Designing a minibinder against a bacterial TetR/AcrR family regulator

The site on this bacterial TetR/AcrR family transcriptional regulator posed a problem of mixed chemistry. Its largely helical surface combined small alanines, bulky nonpolar side chains and charged groups, so a binder had to cover uneven ground while compensating for any water it stripped from polar atoms. Every structure and binding outcome described here was computed rather than measured.

Target sequence: MTSPDPRPRPGGRSGRVRRAVHDAGLALLEERGIRELTVPEIAARAGVHATSIYRRWGSVERIVVEALLERSEERLPVPDTGTLLEDLTRFATEVIAYVRDPMAATLMRTMAATADDPALEQARLEFWESRVAAAGVMVSRAVARGEVPAGTDAATVLETLIAPIHFRLLLSHGPLDDELPTRLARAAVAAIGPMGVLLD

Starting 85-residue binder: MKERRRLAEYMRRLFKAYMKSFERILERYAAEYEQVAEEGGEDAEELMEEVEEAMEIISAAMQEMKEEFEDFLKRYEKAEKEEER

The two are predicted to dock like this:
Amino acid sequence: MTSPDPRPRPGGRSGRVRRAVHDAGLALLEERGIRELTVPEIAARAGVHATSIYRRWGSVERIVVEALLERSEERLPVPDTGTLLEDLTRFATEVIAYVRDPMAATLMRTMAATADDPALEQARLEFWESRVAAAGVMVSRAVARGEVPAGTDAATVLETLIAPIHFRLLLSHGPLDDELPTRLARAAVAAIGPMGVLLD
Amino acid sequence: MKERRRLAEYMRRLFKAYMKSFERILERYAAEYEQVAEEGGEDAEELMEEVEEAMEIISAAMQEMKEEFEDFLKRYEKAEKEEER
């Protein structure tokens, strides 16, 4: 009996179209900004019919949110520095660098402006779950090293670490100070607590 | 106007969640601190000092976020009054 050939993953052709639309949307977003971007332009760049885009996404905003969320997962690698504190400090530093990118700022403002849109609610949930999974990797390594208890909640670690960054970005204030990643990482580690005291 | 109101609602929810998470952690720390103090044992004094330092760091983070949120609310309320004119 011969082994089956490797098959395209579920959503192969649909996934390739989705990737083409995402890539076209991101390229045009960088060239022109969100306010000048249209579905027909994305369709032309991606090599698909505009009716397919209208049917599947409905709007430029939905394309942009999906594409930028997927891109953010690719740009924010999980650090592995040997300690949780250094891992979290590095991660916060990379998040700050990412959110200073005008495209990331566009993403955050678009998500806030469309908070009530149920079509985007699943994308927001998937984004959050991806970030929690990244924090989970750092926490799991820290548990294996004996730095933190096995029951450490990765979601709490992530909320402690990155919520203040997003909050300040949405406020559109001046530069984030250079010590913020260190302060946030220390607060996140403090939230976990000393080894042995918070092992509940 | 509609977008500004949505942003303010989102910021309130974010702030509430952040503060509530830390409040739960401080409550846990207070309980653990009392338990270590009552049981004593090897390293109890060092452990209590570490818990105190963690509580101070968390309180400072909460205070910083509170100040940022209060500044945001002042700007939001000012902008809302100007639009009502």
């Amino acid at each position: 009996m011969t082994s089956p050939d490797p098959r395209p993953r579920p959503g192969g052709r649909s996934g390739r179209v989705r990737r083409a639309v995402h890539d076209a949307g991101l390229a045009l977003l960088e060239e022109r900004g969100i306010r000048e971007l249209t579905v027909p332009e994305i369709a032309a760049r991606a090599g698909v019919h505009a009716t397919s885009i209208y049917r599947r996404w409905g709007s430029v905003e939905r394309i942009v949110v999906e594409a930028l969320l997927e891109r953010s997962e690719e740009r924010l690698p999980v650090p592995d520095t040997g300690t949780l504190l250094e891992d979290l400090t590095r991660f916060a530093t990379e998040v700050i660098a990412y959110v200073r990118d005008p495209m990331a700022a566009t993403l955050m403002r678009t998500m806030a402006a469309t908070a009530d849109d149920p079509a985007l609610e699943q994308a927001r949930l998937e984004f959050w779950e991806s970030r929690v999974a990244a924090a989970g990797v750092m926490v799991s390594r820290a548990v294996a090293r004996g730095e933190v208890p096995a029951g450490t909640d990765a979601a709490t670690v992530l909320e402690t670490l990155i919520a203040p960054i997003h909050f300040r970005l949405l406020l559109s204030h001046g530069p984030l100070d250079d010590e913020l990643p260190t302060r946030l990482a220390r607060a996140a580690v403090a939230a976990i607590g000393p080894m042995g005291v918070l092992l509940d | 106007m509609k977008e500004r109101r949505r942003l303010a609602e989102y910021m309130r929810r974010l702030f509430k969640a952040y503060m509530k998470s830390f409040e739960r952690i401080l409550e846990r720390y207070a309980a653990e601190y009392e338990q270590v103090a009552e049981e004593g044992g090897e390293d109890a004094e060092e452990l209590m000092e570490e818990v105190e330092e963690a509580m101070e760091i968390i309180s400072a983070a909460m205070q910083e976020m509170k100040e940022e949120f209060e500044d945001f609310l002042k700007r939001y309320e000012k902008a809302e009054k100007e639009e009502e004119r």

Two binder helices faced the site. Helix 1 ran from target A113 past F167 to V197, and helix 2 returned past target A190 and R168 to L171. Each trial mutated the parent, meaning the best binder so far, and was compared with it.

Trial 1 made E68D in helix 2, where the glutamate lay against target F167 and formed a salt bridge with R168. The mutation was predicted to destabilize the complex and was dropped. Aspartate kept the bridge but lost F167, suggesting that its shorter reach was costly in this setting.

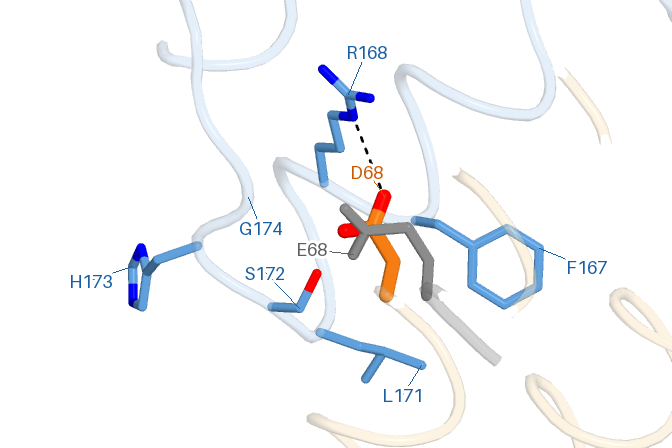
Binder E68D near target F167 and R168, with the old side chain gray, the new one orange and target residues blue. The close-ups each come from a single predicted structure, whose polar contacts are dashed; only those that persist from model to model count as bonds in the text.

Trial 2 combined R28Y in helix 1 with A54D and F72W in helix 2. Binder R28 had grazed target L198, while A54 met target A190 and F72 met target L171. The variant came out ahead in the prediction and became the parent. D54 and W72 kept those partners, and Y28 settled against target P194 and V197. Covering that nonpolar patch with a ring plausibly helped, although the mutations were not separated.

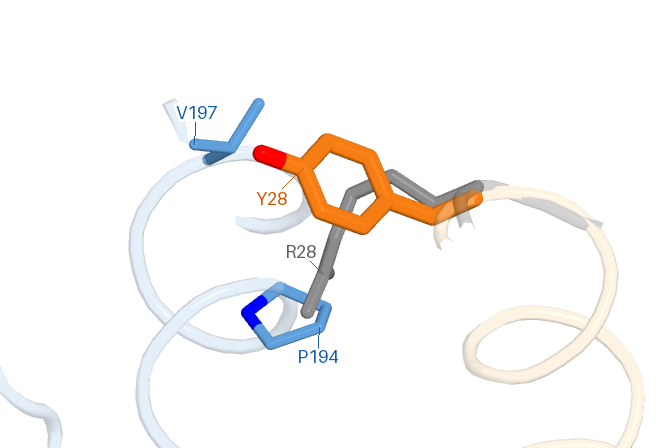
R28Y beside target P194 and V197, with the old binder laid onto the new pose.

Trial 3 paired the reversion Y28R, at target P194 and V197, with E68D, at target F167 and R168. The pair was expected to hurt binding. R28 only brushed target A191, and D68 bridged to target R168 without touching F167. Either loss of nonpolar contact could have contributed.

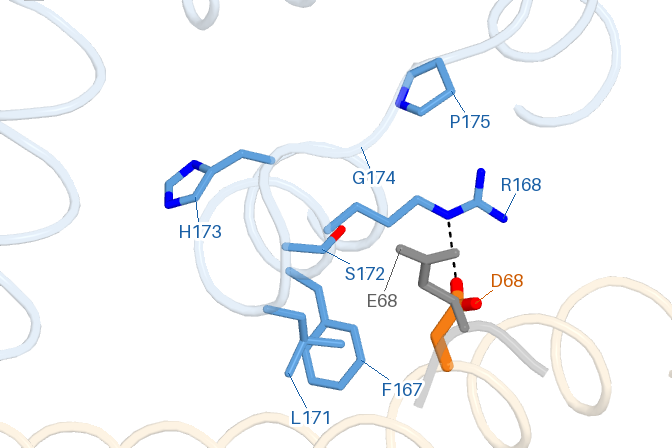
E68D among target F167, R168, L171 and S172.

Trial 4 made E68D alone, shortening the side chain that rested on target F167 and R168. It probably came out behind in the prediction, so the parent stayed. Aspartate touched target F167 and formed a salt bridge with R168, leaving no clear explanation in the contacts.

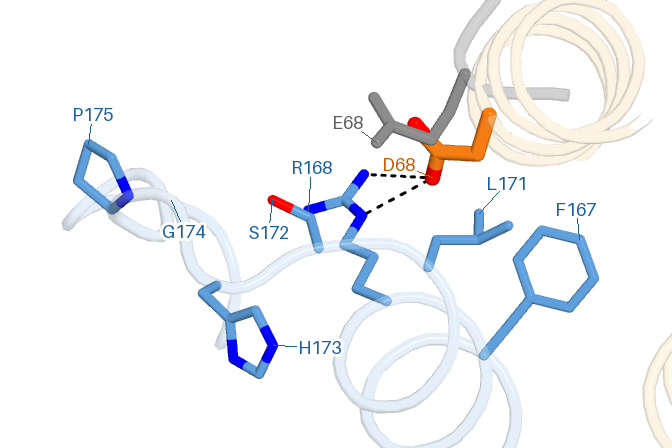
E68D with target F167, R168 and L171 through P175.

Trial 5 introduced W72H where the tryptophan leaned on target L171. It was predicted to diminish binding greatly, and the binder could not be placed reliably. Phenylalanine and tryptophan had both been accommodated here, so the smaller, more polar histidine may have covered the leucine poorly.

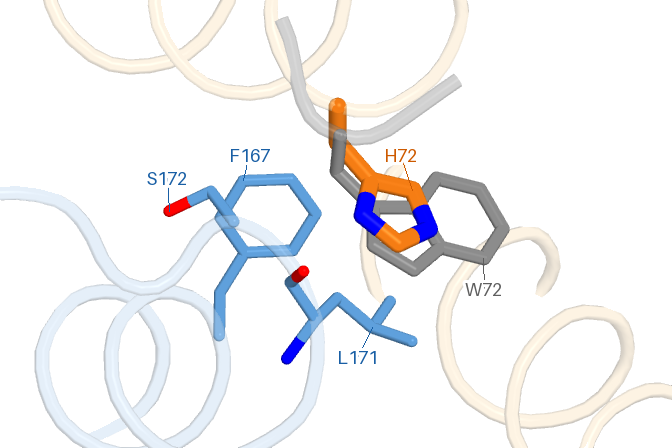
W72H near target F167, L171 and S172.

Trial 6 made Y18F, removing the hydroxyl from a helix 1 ring that contacted target P164. The mutation was predicted to destabilize the complex severely. No dependable binding geometry emerged. The hydroxyl therefore appeared important, although the parent's contacts did not reveal why.

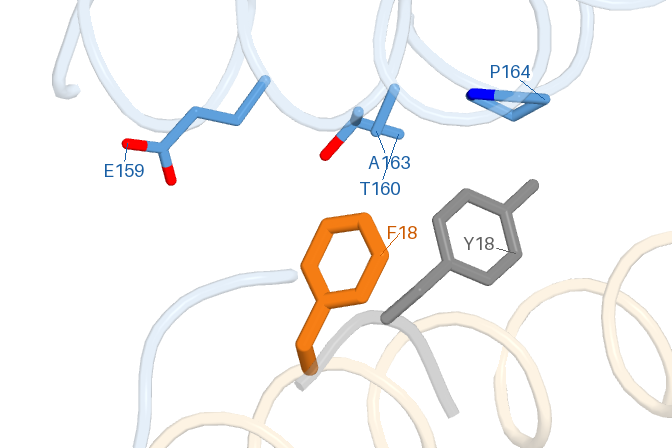
Y18F near target E159, T160, A163 and P164.

Trial 7 combined K20D in helix 1 with M55L and E68D in helix 2. Of the original residues, only E68 consistently touched the target, at F167 and R168. The variant came out behind in the prediction. D20 and L55 stayed out of contact, D68 retained both partners, and binder Y28 lost target P194. That loss may have mattered, but no single mutation could be blamed.

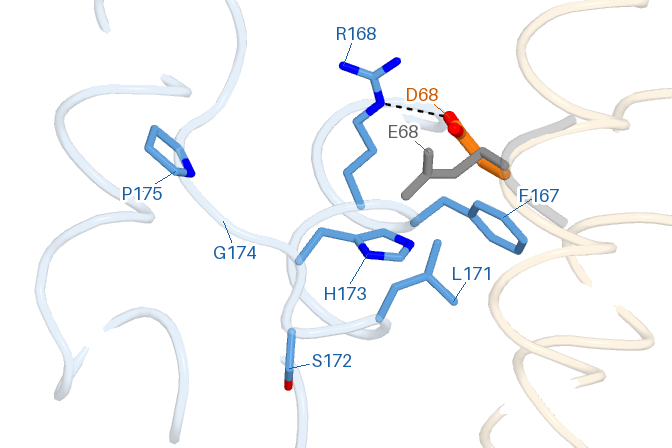
E68D beside target F167, R168 and S172.

Trial 8 placed L14E in helix 1, where leucine sat against target A163 and F167. It was expected to hurt binding. The glutamate made no lasting contact with the target, probably because a carboxylate is costly to remove from water and these nonpolar residues offered nothing in return.

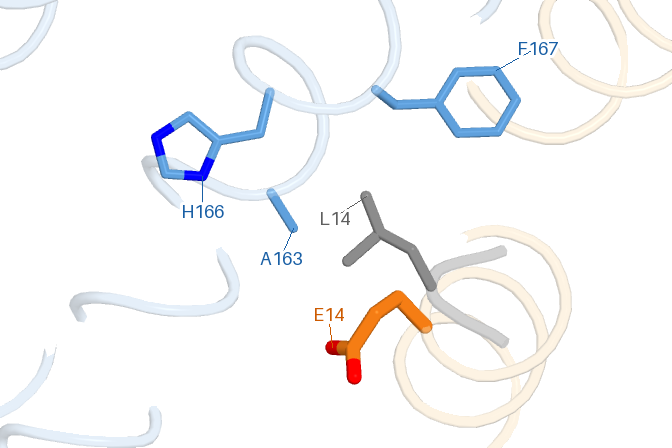
L14E near target A163, H166 and F167.

Trial 9 made F22K in helix 1, replacing a ring that touched target T160 and A187. The mutation was predicted to boost binding and was carried forward. Lysine still lay along target T160, now hydrogen bonding to it and forming a salt bridge with target E159, which also gained a hydrogen bond from binder S21. A long chain ending in a positive charge apparently suited this acidic, polar patch better than a ring.

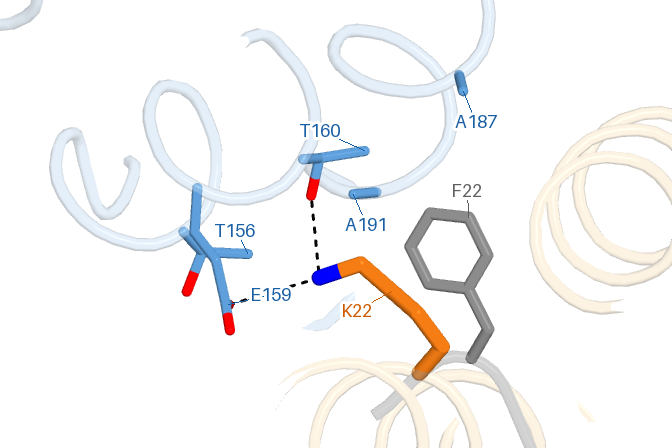
F22K near target E159, T160 and A187.

Trial 10 joined V36Q, at a helix 1 position without regular target contact, to F69Q, at a helix 2 position against target F167. Predicted binding was essentially unchanged, and the parent was kept. Q36 remained unengaged and Q69 still met target F167, suggesting that this contact did not strictly require a ring.

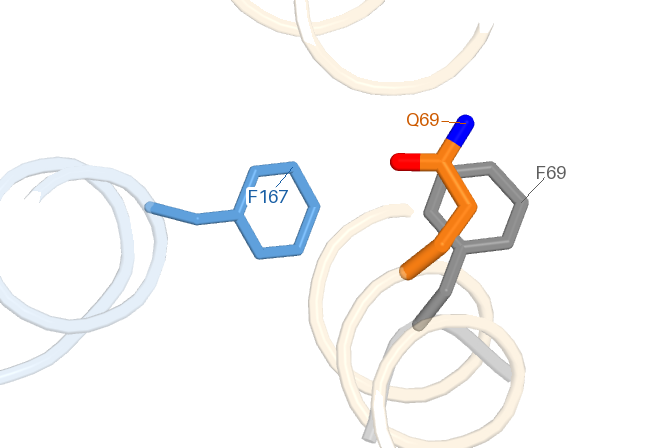
F69Q beside target F167.

Trial 11 combined E3W and E32S in helix 1 with F69L. Binder E3 had skimmed target R35, while E32 touched target L198 and F69 touched target F167. The variant came out far behind in the prediction. Its placement was too uncertain to assign contacts or identify the responsible mutation.

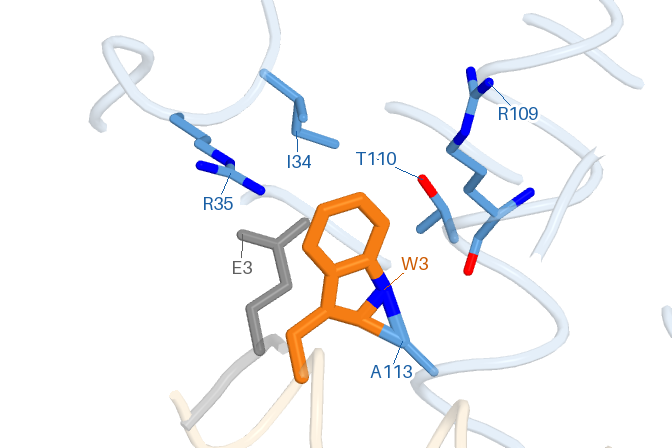
E3W near target R35, R109 and A113.

Trial 12 made R6A, E32Q and E68K. Binder R6, in helix 1, had contacted target A113, and E32 had contacted target L198. E68 had rested on target F167 and R168 and hydrogen bonded to S172. The set was predicted to diminish binding sharply and gave no trustworthy arrangement. Repulsion between K68 and target R168 was one plausible cause, though untested alone.

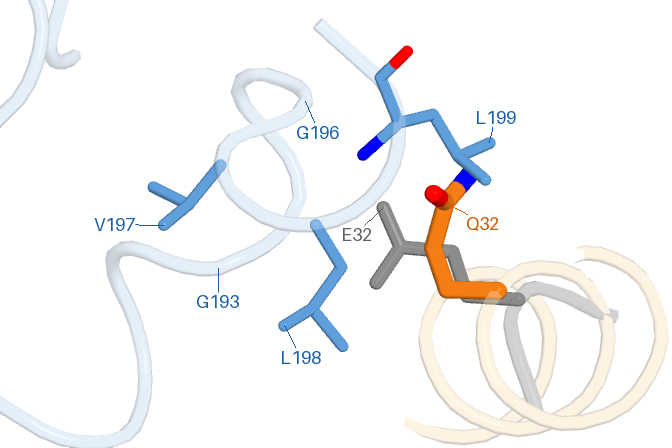
E32Q near target V197 and L198, with the variant laid onto the earlier design's pose.

Trial 13 combined L14M, Y18N and D54A. In this parent, L14 lightly touched target A163, Y18 covered target A163 and P164, and D54 met target A190. The combination was expected to hurt binding badly. M14 reached target F167, but N18 and A54 made only glancing contacts, and binder S21 and K22 lost their polar bonds to the target. Removing the tyrosine may have loosened this stretch of helix, consistent with Y18F.

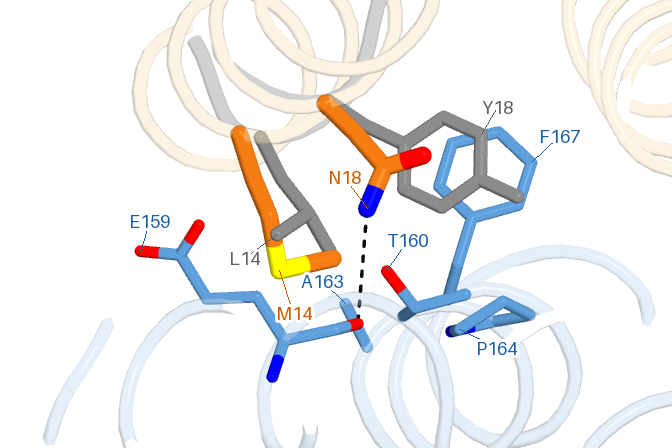
Y18N and L14M near target E159, A163, P164 and F167.

Trial 14 made L7V in helix 1 and A61G and F69P in helix 2. L7 had grazed target R109 and A112, A61 had grazed target A187, and F69 had pressed against target F167. The set was predicted to destabilize the complex greatly, leaving the binding geometry unresolved. Glycine and proline both tend to disrupt helices, so damage to helix 2 was a likely contributor.

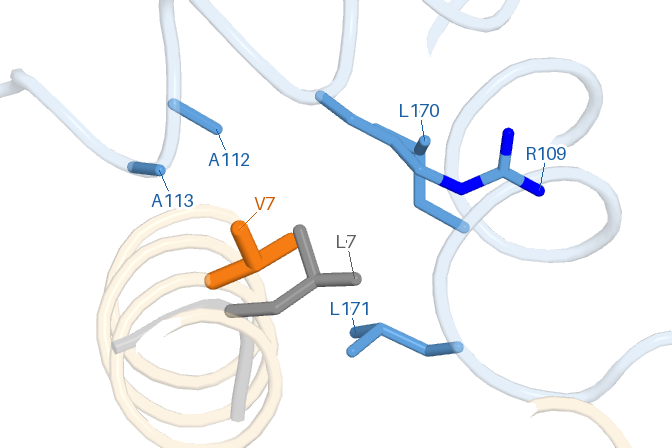
L7V near target R109, A112 and A113.

Trial 15 paired M11G in helix 1 with E68D. M11 had contacted target F167 and L171, and E68 had engaged target F167, R168 and S172. The pair was predicted to stabilize the complex and was adopted. G11 scarcely reached the target, while D68 touched F167, formed a salt bridge with R168 and hydrogen bonded to S172. Binder E3 gained contact with target R109, and binder L7 with target A112 and A113. Because E68D had not helped earlier parents, removing methionine may have allowed a closer fit, but neither mutation was tried alone in this parent.

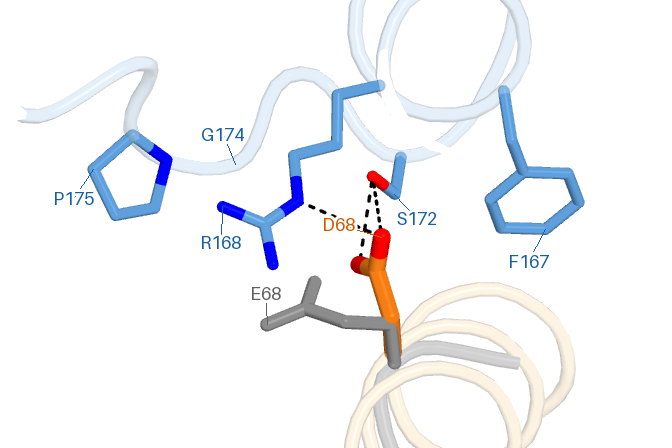
E68D near target F167, R168, S172, G174 and P175.

Trial 16 made E64K in helix 2, reversing a charge that formed salt bridges with target R168 and R183. It was predicted to diminish binding drastically, and no reliable complex was obtained. Lysine presumably turned attraction to those arginines into repulsion.

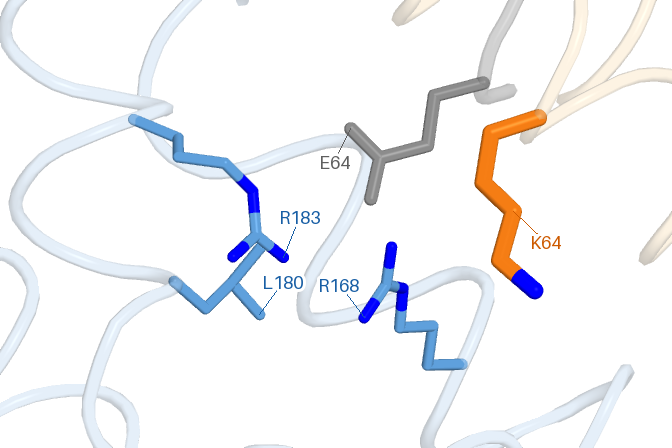
E64K near target R168, L180 and R183.

Trial 17 combined Y28W, at target P194 and V197, with R75H, where the helix 2 arginine hydrogen bonded to the backbone of target S172. The variant came out about level in the prediction and was not adopted. W28 contacted target G193, P194 and L199, while both H75 and D68 lacked hydrogen bonds to target S172. The new ring contacts may have offset those losses.

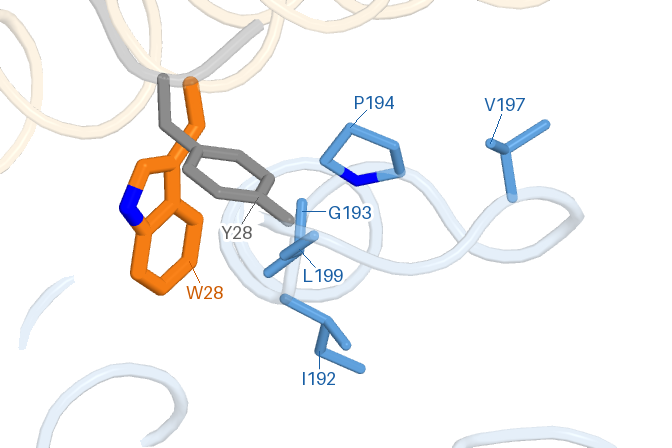
Y28W near target G193, P194, V197 and L199.

Trial 18 made G11S, adding a small side chain where glycine had just brushed target F167 and L171. It was expected to hurt binding. Serine contacted target L171, but binder E3 no longer lay against target R109, L14 lost target A163, and D68 lost its hydrogen bond to target S172. Even this small addition may have shifted how the helices sat.

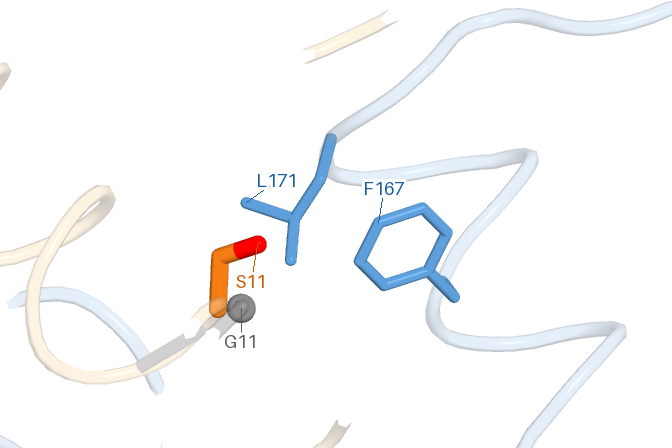
G11S beside target F167 and L171.

The best design overall came from trial 15 and carried M11G, F22K, R28Y, A54D, E68D and F72W. It came out far ahead of the starting binder in the prediction, with a confidently modelled interface.

Final sequence: MKERRRLAEYGRRLFKAYMKSKERILEYYAAEYEQVAEEGGEDAEELMEEVEEDMEIISAAMQEMKEDFEDWLKRYEKAEKEEER

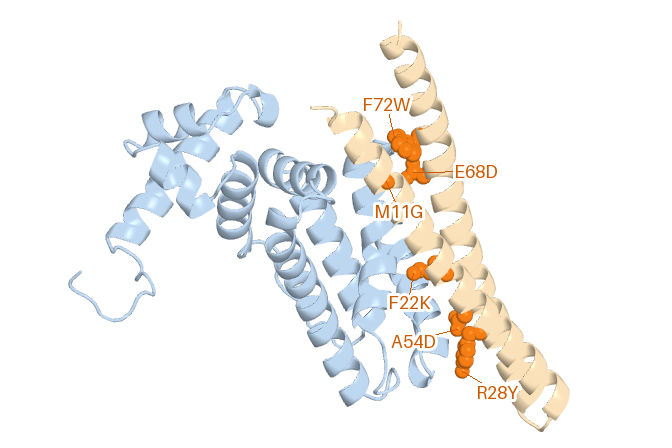
The whole final complex, with the target pale blue, the binder pale orange and side chains that differ from the start as orange spheres.

The predictions favored nonpolar coverage around target F167 and L171, supplied by binder L14, M65, F69 and a large aromatic residue at 72, although glutamine appeared tolerable at 69. They preferred tyrosine at binder position 18, beside target P164. At one end of the site, binder L7 and Y10 covered the region around target A112. At the other, binder I25, Y29, I57, I58 and an aromatic residue at 28 covered the region from target A190 to V197.

The predictions also favored complementary charges: lysine at binder position 22 for target E159, and glutamate at 64 for target R168 and R183. Every parent had an acid at binder position 68, with aspartate favored only alongside glycine at 11. The single changes to avoid, as predicted, were glutamate at 14, lysine at 64, histidine at 72, loss of the Y18 hydroxyl and serine in place of G11. Lysine at 68 and helix-breaking residues in helix 2 also looked unfavorable, though they appeared only in combination with other mutations.